Nanobody design against a HEPN domain-containing protein

Target, a HEPN domain-containing protein (possibly one domain of it): MKKNREEALRWLDQAEYDLESAKRNYENEIYAYACFMCEQSAQKTLKAYLYFKGERYIWEHSIQKLVEKCKNYDEEITKFLTTGAILDKYYLTTRYPDAIAPPAVPYQSFTRKEAEEAIHLTSELFLFVKNKIIV

Starting nanobody, numbered sequentially along the chain: EVQLVESGGGLVQPGGSLRLSCAASGFTISSYHMSWVRQAPGKGLEWVSYIWRDFNLINYADSVKGRFTISRDNSKNTLYLQMNSLRAEDTASYYCARENFGRIGSIVWGQGTLVTVSS

Predicted starting complex, target first:
């Protein structure tokens, strides 16, 4: 329990850093990376929750699938399945041209509103998990 | 010295409203993430609202969404929590907190202010 909590806090700390990085990219109008950093933050947030519950060797990268794993411990987390579906699309599509239809490239294909939404969704998930771990 | 001093708590009937204030000294409130955290009698802590230092991002716990509003007045270095449509389950000590980016376990707390919602 104490070791699980210590590991969870490390992952939650990094998730917060990634969310701050998303906000910095947003402020600099780098919307693709803002969305990507939100996906990274959300992924780490959910891994923090699973480590808190005693899980180990979590190799899953899909936020939606990570939420499915978390619901075995807390059904309330299923409200983030839609968040998972939205953020999952940013993992590859924000960084690699072959994940987005030509002639578009990632940096050209993401809007201020998409980045804003990603930041809001990720912050909701982060606060939810923080409440479950910190208290 | 860093200090947070809450005020505005008290006794209120269900459906009523209160506005909590948190006067900050020793730091600039707009440079930090800030939150309101409550502790109901015999219960653990619950983060009810979180205001991020940048982006003007605000989050609420589901239990208070639509009823509570966090805000800050940078000219007065003061954080606020407007609480409307109060319910008995909102009875708690309310704490203002300065969040410590990168060190989640190192939060600066105020002394708390008691809100009692009772008929």
């Amino acid at each position: 329990m104490k070791k699980n909590r210590e590991e969870a806090l490390r992952w939650l700390d990094q998730a917060e850093y990634d969310l701050e990085s998303a906000k910095r990219n947003y402020e600099n109008e780098i919307y693709a990376y803002a969305c990507f950093m939100c996906e990274q933050s959300a992924q780490k947030t959910l891994k923090a929750y699973l480590y808190f519950k005693g899980e180990r060797y979590i190799w899953e990268h899909s936020i939606q699938k990570l939420v499915e794993k978390c619901k075995n411990y807390d059904e309330e987390i299923t409200k983030f399945l839609t968040t998972g579906a939205i953020l999952d699309k940013y993992y590859l599509t924000t960084r690699y041209p072959d994940a987005i239809a030509p002639p578009a490239v990632p940096y050209q294909s993401f809007t201020r509103k998409e980045a804003e939404e990603a930041i809001h969704l990720t912050s909701e998930l982060f606060l939810f998990v923080k409440n479950k771990i910190i208290v | 010295e860093v200090q947070l001093v809450e005020s505005g708590g008290g006794l209120v009937q269900p459906g009523g409203s209160l506005r909590l204030s948190c006067a900050a000294s020793g730091f600039t409130i707009s440079s930090y993430h800030m939150s309101w955290v409550r502790q109901a009698p015999g219960k653990g802590l619950e983060w009810v609202s979180y205001i991020w230092r940048d982006f003007n991002l605000i989050n609420y716990a589901d239990s208070v969404k639509g009823r509570f509003t966090i805000s800050r007045d940078n000219s007065k270095n003061t954080l606020y929590l407007q609480m409307n449509s109060l319910r008995a389950e909102d009875t708690a000590s309310y704490y203002c907190a300065r969040e410590n980016f990168g060190r989640i376990g190192s939060i600066v707390w105020g002394q708390g202010t008691l809100v009692t919602v009772s008929s």

All structures and binding outcomes here are computational predictions, and none has been measured.

1. With R53K+F55Y+F101Y applied to the starting design, our first reference, predicted binding is greatly reduced. In the reference, binder R53 forms a salt bridge with target E20, F55 lies against target K23, Y26 and I119, and F101 covers target Y17 and E20. The candidate cannot be placed reliably, so although each edit looks conservative, we cannot tell which is poorly tolerated.

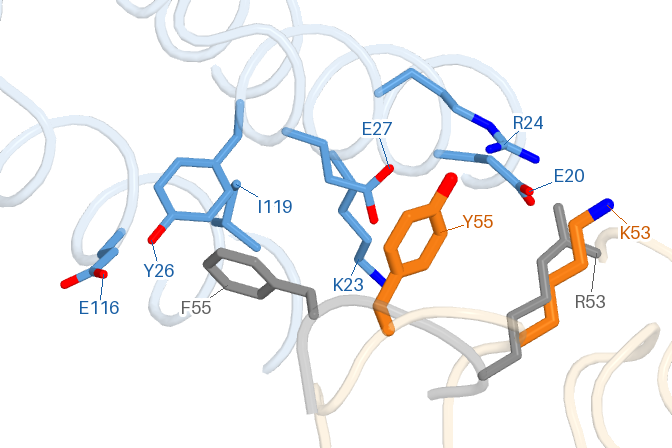
F55Y and R53K near target E20, K23, R24 and Y26, with old side chains in gray, new ones in orange and target residues in blue. Only one of the repeated predictions is pictured each time, with dashes for its possible hydrogen bonds; the text goes by what most predictions agree on, which may be fewer bonds.

2. Flag on I104V: predicted affinity gain. This CDR3 residue keeps its contacts with target L12, K130 and I134, reaches D13 and E16, and adds a backbone hydrogen bond to D13. Binder W52 also picks up target L127. The shorter side chain may let the loop settle closer to the helix. The candidate becomes the reference.

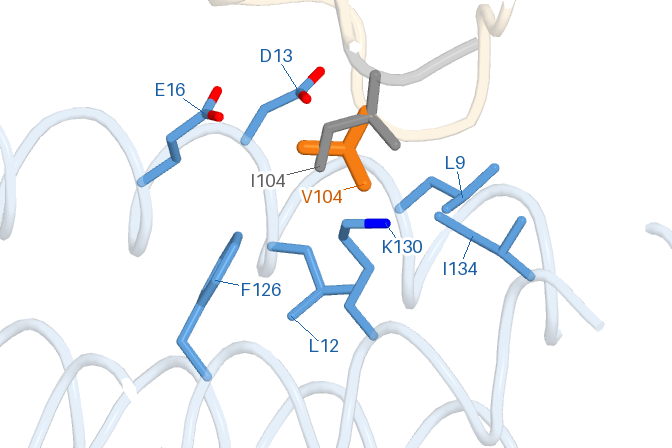
I104V among target L12, D13, E16, K130 and I134.

3. In the F55L+L57F+V104I candidate, the modelled interaction with the target is weakened. In CDR2, L55 keeps target K23 but loses E27, while F57 leaves S123 for K23, Y26 and I119. I104 gives up the hydrogen bond to target D13, and binder W52 and N59 both lose interactions with target S123. These losses may outweigh the new aromatic contacts. The reference stands.

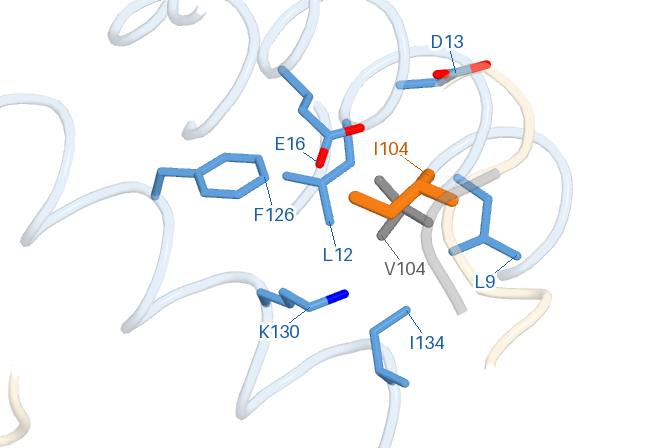
V104I with target L9, L12, D13 and F126.

4. With L57F applied alone, binding is expected to fall sharply. The ring again moves from target S123 to K23, Y26 and I119. Binder W52 loses target S123 and F126, and binder H33 loses its hydrogen bond to target E16. With F55 also at target K23, the neighboring rings may crowd each other and shift the loop. The edit is dropped.

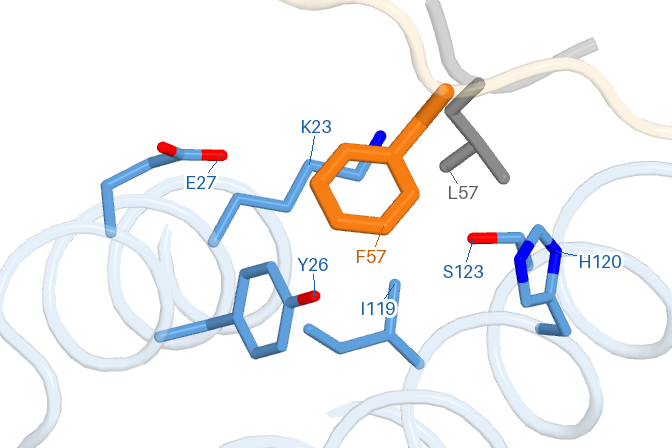
L57F near target K23, Y26, I119 and S123.

5. Flag on W52Y+N59Q+F101R: large predicted affinity loss. In the reference, W52 rests on a mostly nonpolar patch of target L19, S123, F126 and L127, and N59 hydrogen-bonds to target S123 and E124. F101 covers target E16, Y17 and E20. No dependable complex emerges for the candidate. Shrinking one ring and removing another may cost too much buried surface, but the edits cannot be separated, and none is kept.

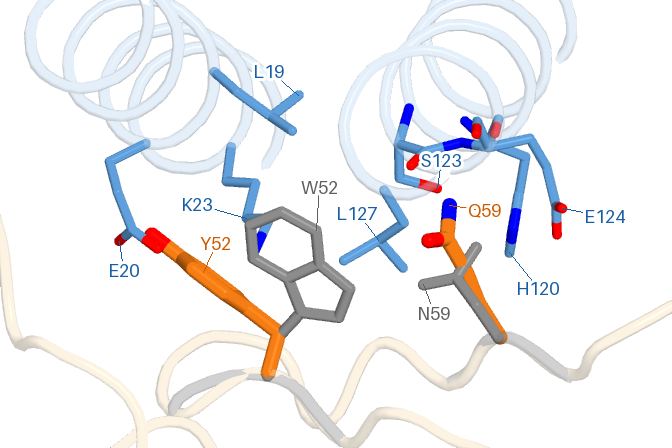
W52Y and N59Q, laid onto the reference pose, near target L19, E20, S123, E124 and L127.

6. In the Y50F+G102N+G105L candidate, the computed interaction is much weaker. Reference Y50 touches target L127 and K130, the G102 backbone hydrogen-bonds to target E16, and G105 only grazes target I134. The candidate's placement is too uncertain to read contacts from. Replacing both glycines could restrict the shape of CDR3, though the lost tyrosine hydroxyl may also matter. We keep the reference.

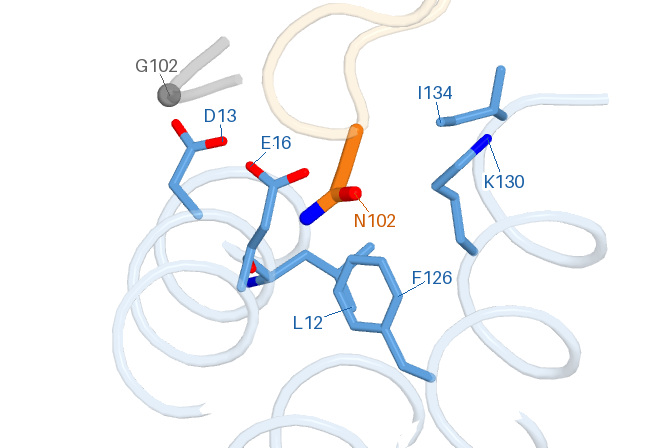
G102N, laid onto the reference pose, near target L12, D13 and E16.

7. With F55L+N100E+V104I applied, predicted binding is enhanced. L55 touches only target K23, and E100, like the asparagine before it, just brushes target E16. I104 trades the hydrogen bond to target D13 for contact with L9, while retaining L12, D13, E16, K130 and I134. Binder L57 gains target I119.

The added nonpolar contact may help, but the contacts offer no clear role for E100. Candidate 3 shares F55L and V104I, so the difference lies in adding N100E, keeping L57, or both. This candidate becomes the reference.

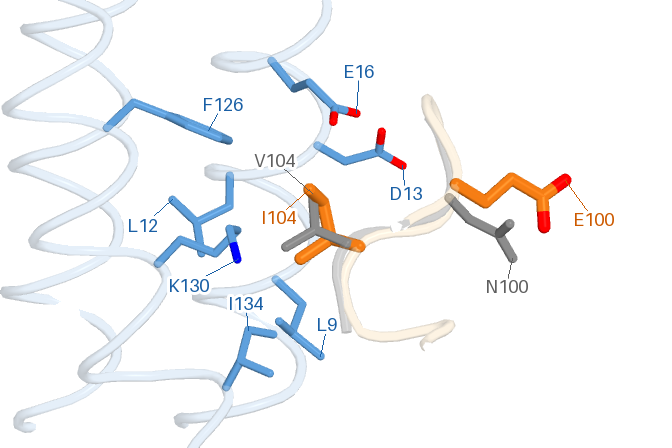
V104I and N100E with target L9, L12, D13, E16 and K130.

8. Flag on Y50H+L57F+I58P: predicted affinity gain. H50 keeps the contact with target L127, and F57 lies against target K23, Y26 and I119. P58 makes no lasting contact, where isoleucine only skimmed target H120. Binder W52 shifts from target S123 and L127 toward E16 and E20, hydrogen-bonding to E20, while binder N59 loses its hydrogen bond to target S123.

F57 reaches the same patch as in candidates 3 and 4, so its context probably matters. Proline may reshape CDR2, or the smaller H50 may allow the shift, but neither edit is isolated. All three carry into the new reference.

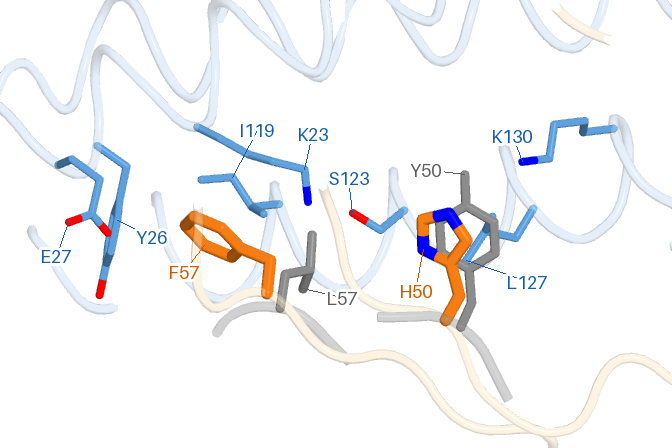
L57F and Y50H with target K23, Y26, I119 and L127.

9. In the R53Y+F101Y+G105S candidate, the predicted interaction is greatly weakened. Tyrosine cannot reproduce the salt bridge from binder R53 to target E20, and F101Y adds a hydroxyl to the ring covering target E16, Y17 and E20. G105 has little contact to lose. The model finds no trustworthy arrangement. As in candidate 1, positions 53 and 101 change together, so their effects remain entangled. The reference holds.

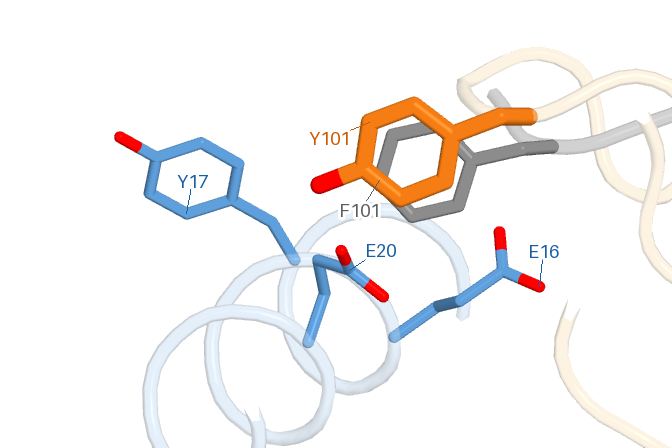
F101Y beside target E16, Y17 and E20.

10. With W52H+R53Y+I104R applied, modelled binding drops steeply. Reference W52 spans target E16, L19, E20, K23 and F126, an area histidine is probably too small to cover. The salt bridge from position 53 is again removed, and I104R puts a charge by target L9 and L12, near K130. Any of these could contribute, but the complex is too uncertain to say. The candidate is set aside.

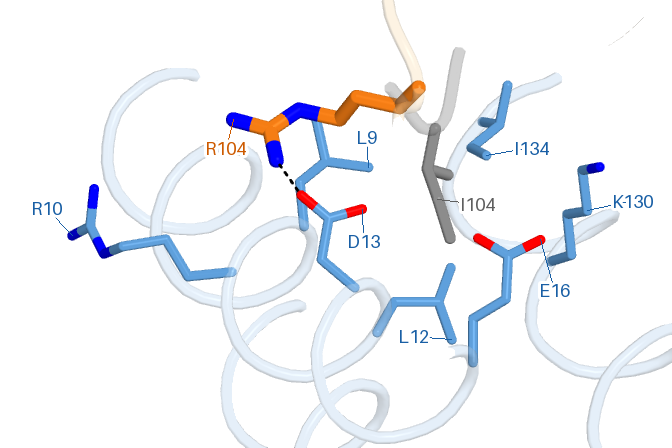
I104R near target L9, L12, D13 and K130.

11. Flag on L55E+N59H+G102Y: large predicted affinity loss. Reference L55 now lies along target K23, R24 and E27, whereas E55 holds no steady contact despite the nearby positive charges. H59 adds target E124 to its L127 contact, and Y102 keeps the backbone bond to target E16 while covering E16, Y17 and E20.

Binder F101 loses target E16, W52 loses E20, and binder D54 ends up near the like-charged target E27. The new tyrosine may displace existing contacts more than it adds to them. Nothing carries forward.

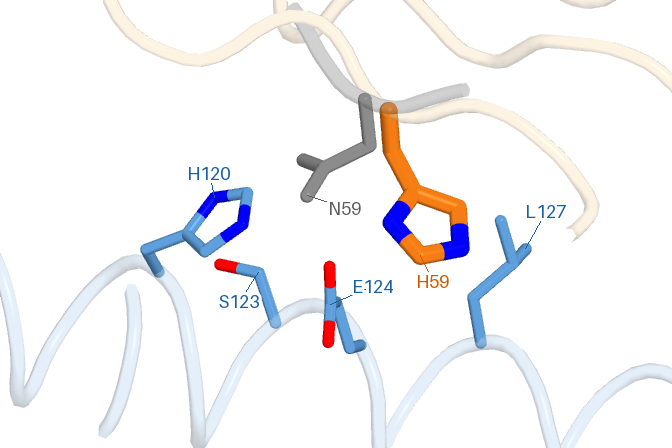
N59H near target H120, S123, E124 and L127.

12. In the D54F+F101H+G105R candidate, the interaction is expected to be far weaker. D54F removes the acid that pairs with target R24, F101H puts a smaller, more polar ring at the site facing target Y17, and G105R adds bulk and charge to CDR3. The lost salt bridge is one plausible cause, but no reliable binding geometry is available to check this. The reference is unchanged.

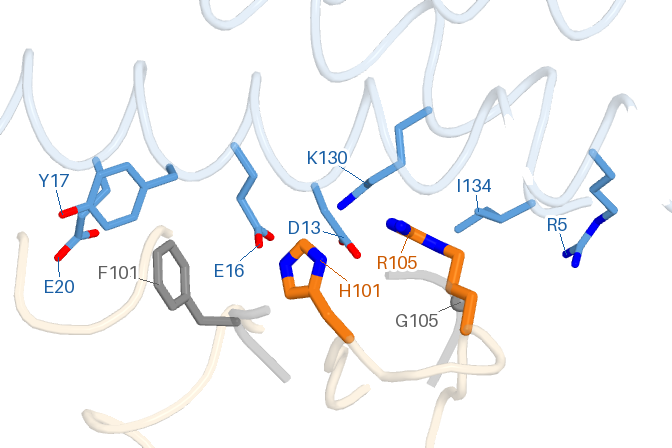
F101H and G105R, laid onto the reference pose, near target E16, Y17, E20 and I134.

13. With L55W applied, predicted binding is reduced. Tryptophan leaves target R24 and E27 for K23, Y26 and I119, the patch binder F57 occupies in the reference. Binder W52 moves back toward target S123 and L127, losing E16 and its hydrogen bond to E20, and binder H33 loses its bond to target E16. As in candidate 4, large rings at both 55 and 57 may compete for space. L55 stays.

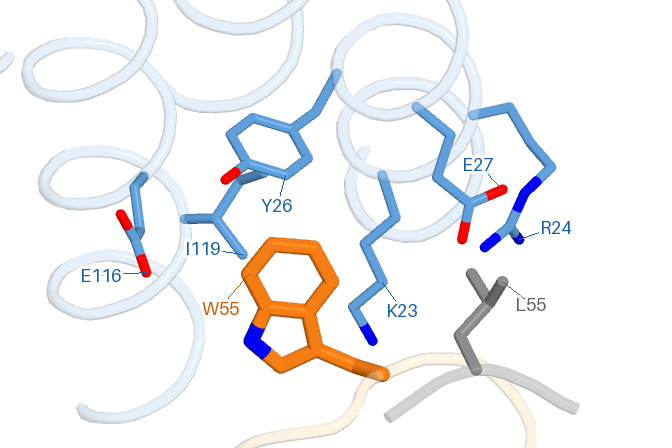
L55W among target K23, R24, Y26, E27 and I119.

14. Flag on F57L+E99D+I104V: large predicted affinity loss. F57L removes the ring facing target Y26 and I119, E99D shortens the acid that pairs with target K130, and I104V trims the side chain by target L9. The candidate has no well-defined placement. L57 and V104 both appear in an earlier reference, which casts suspicion on the reach of D99, but their surroundings have since changed. All three edits are dropped.

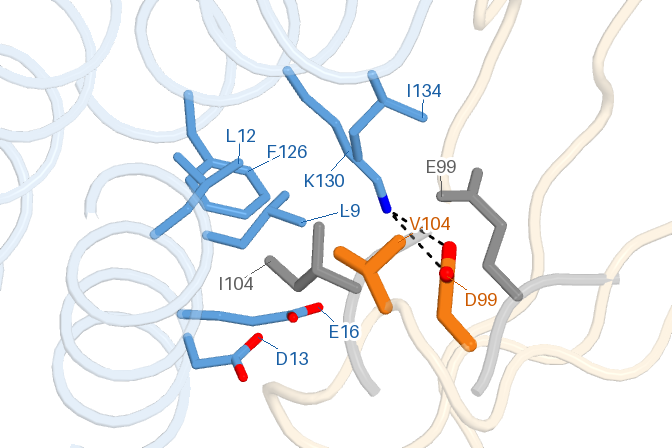
I104V and E99D with target L12, E16, K130 and I134.

15. In the F57E candidate, the computed interaction is greatly weakened. Glutamate keeps no persistent contact where the ring touched target K23, Y26 and I119. Binder W52 also loses target E20, and binder L55 loses target R24. This patch appears to want nonpolar surface, with K23 offering the carbon part of its side chain more readily than its charge. F57 stays.

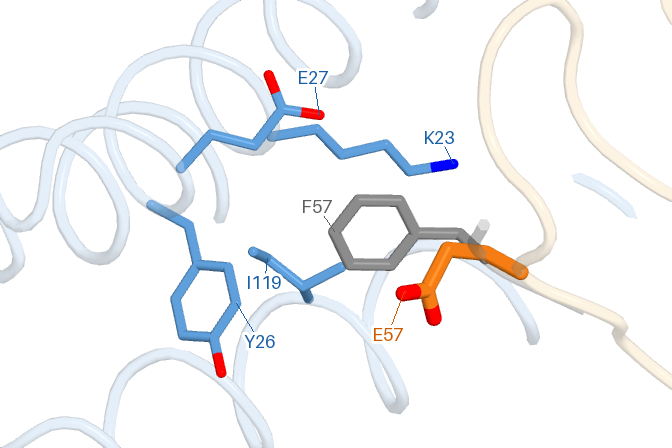
F57E near target K23, Y26, E27 and I119.

16. With F57S+F101S+G102T applied, binding is expected to decline heavily. Serines replace the rings that cover target Y26 and I119 on one side and Y17 and E20 on the other. Threonine adds a branched side chain where the binder backbone meets target E16. The candidate does not settle into a credible complex. Lost aromatic surface is a likely contributor, consistent with candidate 15. We keep the reference.

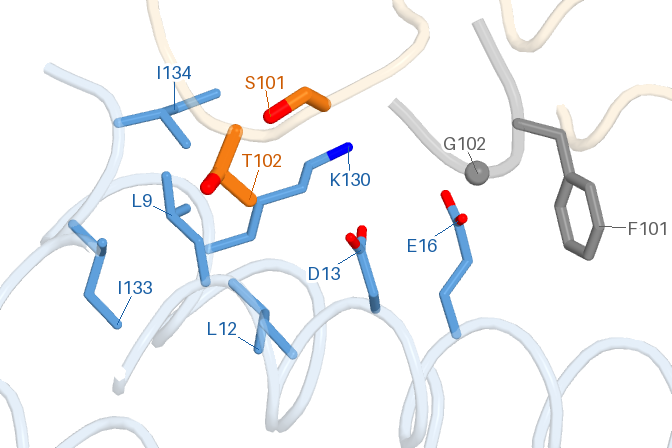
G102T and F101S, laid onto the reference pose, near target L12, D13 and E16.

17. Flag on W52R: large predicted affinity loss. This single edit leaves the model unable to position the binder reliably. Arginine could in principle pair with target E16 or E20, but it lacks the broad ring that also covers L19, K23 and F126. That combination of flat nonpolar surface and a hydrogen-bond donor is probably what suits tryptophan here. W52 stays.

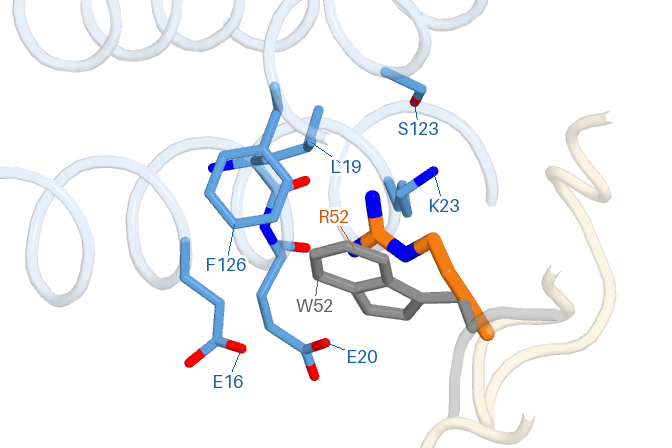
W52R, laid onto the reference pose, among target E16, L19, E20, K23 and F126.

18. In the L55I candidate, the modelled interaction is weakened. Isoleucine touches the same target residues as leucine: K23, R24 and E27. Elsewhere, binder I104 gains target I134, and binder D62 is no longer close to the like-charged target E124. These contacts do not explain the loss. The reference stands.

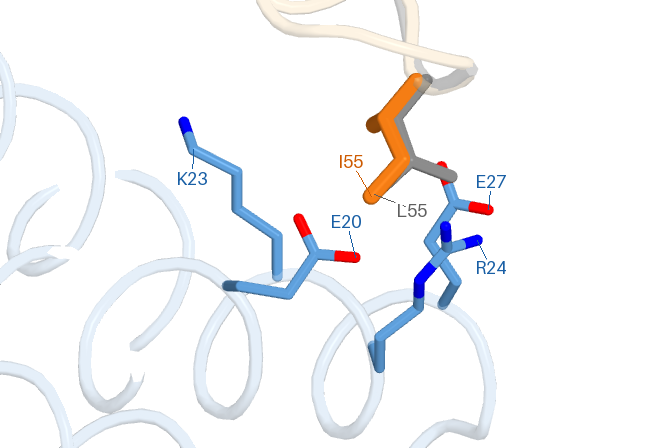
L55I beside target K23, R24 and E27.

The best design overall is candidate 8, which carries Y50H+F55L+L57F+I58P+N100E relative to the start, with position 104 back at isoleucine. It is predicted to bind much better than the starting nanobody, and its interface is modelled with confidence.

Final sequence: EVQLVESGGGLVQPGGSLRLSCAASGFTISSYHMSWVRQAPGKGLEWVSHIWRDLNFPNYADSVKGRFTISRDNSKNTLYLQMNSLRAEDTASYYCAREEFGRIGSIVWGQGTLVTVSS

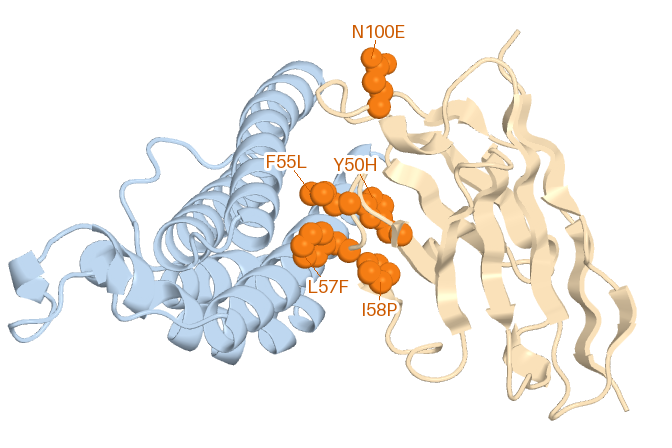
The whole final complex, with the target in pale blue, the binder in pale orange and side chains that differ from the start as orange spheres.

The predictions favor a binder that covers this helical face with rings and aliphatic side chains, supported by matched charges. The clearest preferences are in CDR2: tryptophan at 52 across target E16, L19, E20, K23 and F126, leucine at 55 along target K23, R24 and E27, and phenylalanine at 57 against target K23, Y26 and I119. F57 is favored only in the setting that includes H50 and P58.

In CDR3, the favored designs keep F101 over target Y17 and E20, G102 with its backbone bonded to target E16, and valine or isoleucine at 104 by target L12. They also keep salt bridges from binder R53, D54 and E99 to target E20, R24 and K130, respectively. Apart from position 104, these residues are changed only in combination, so their individual importance is less certain.

The predictions argue against arginine at 52, glutamate at 57, isoleucine at 55, and large rings at both 55 and 57. A nearby opposite charge on the target does not appear to justify giving up a well-fitted nonpolar contact.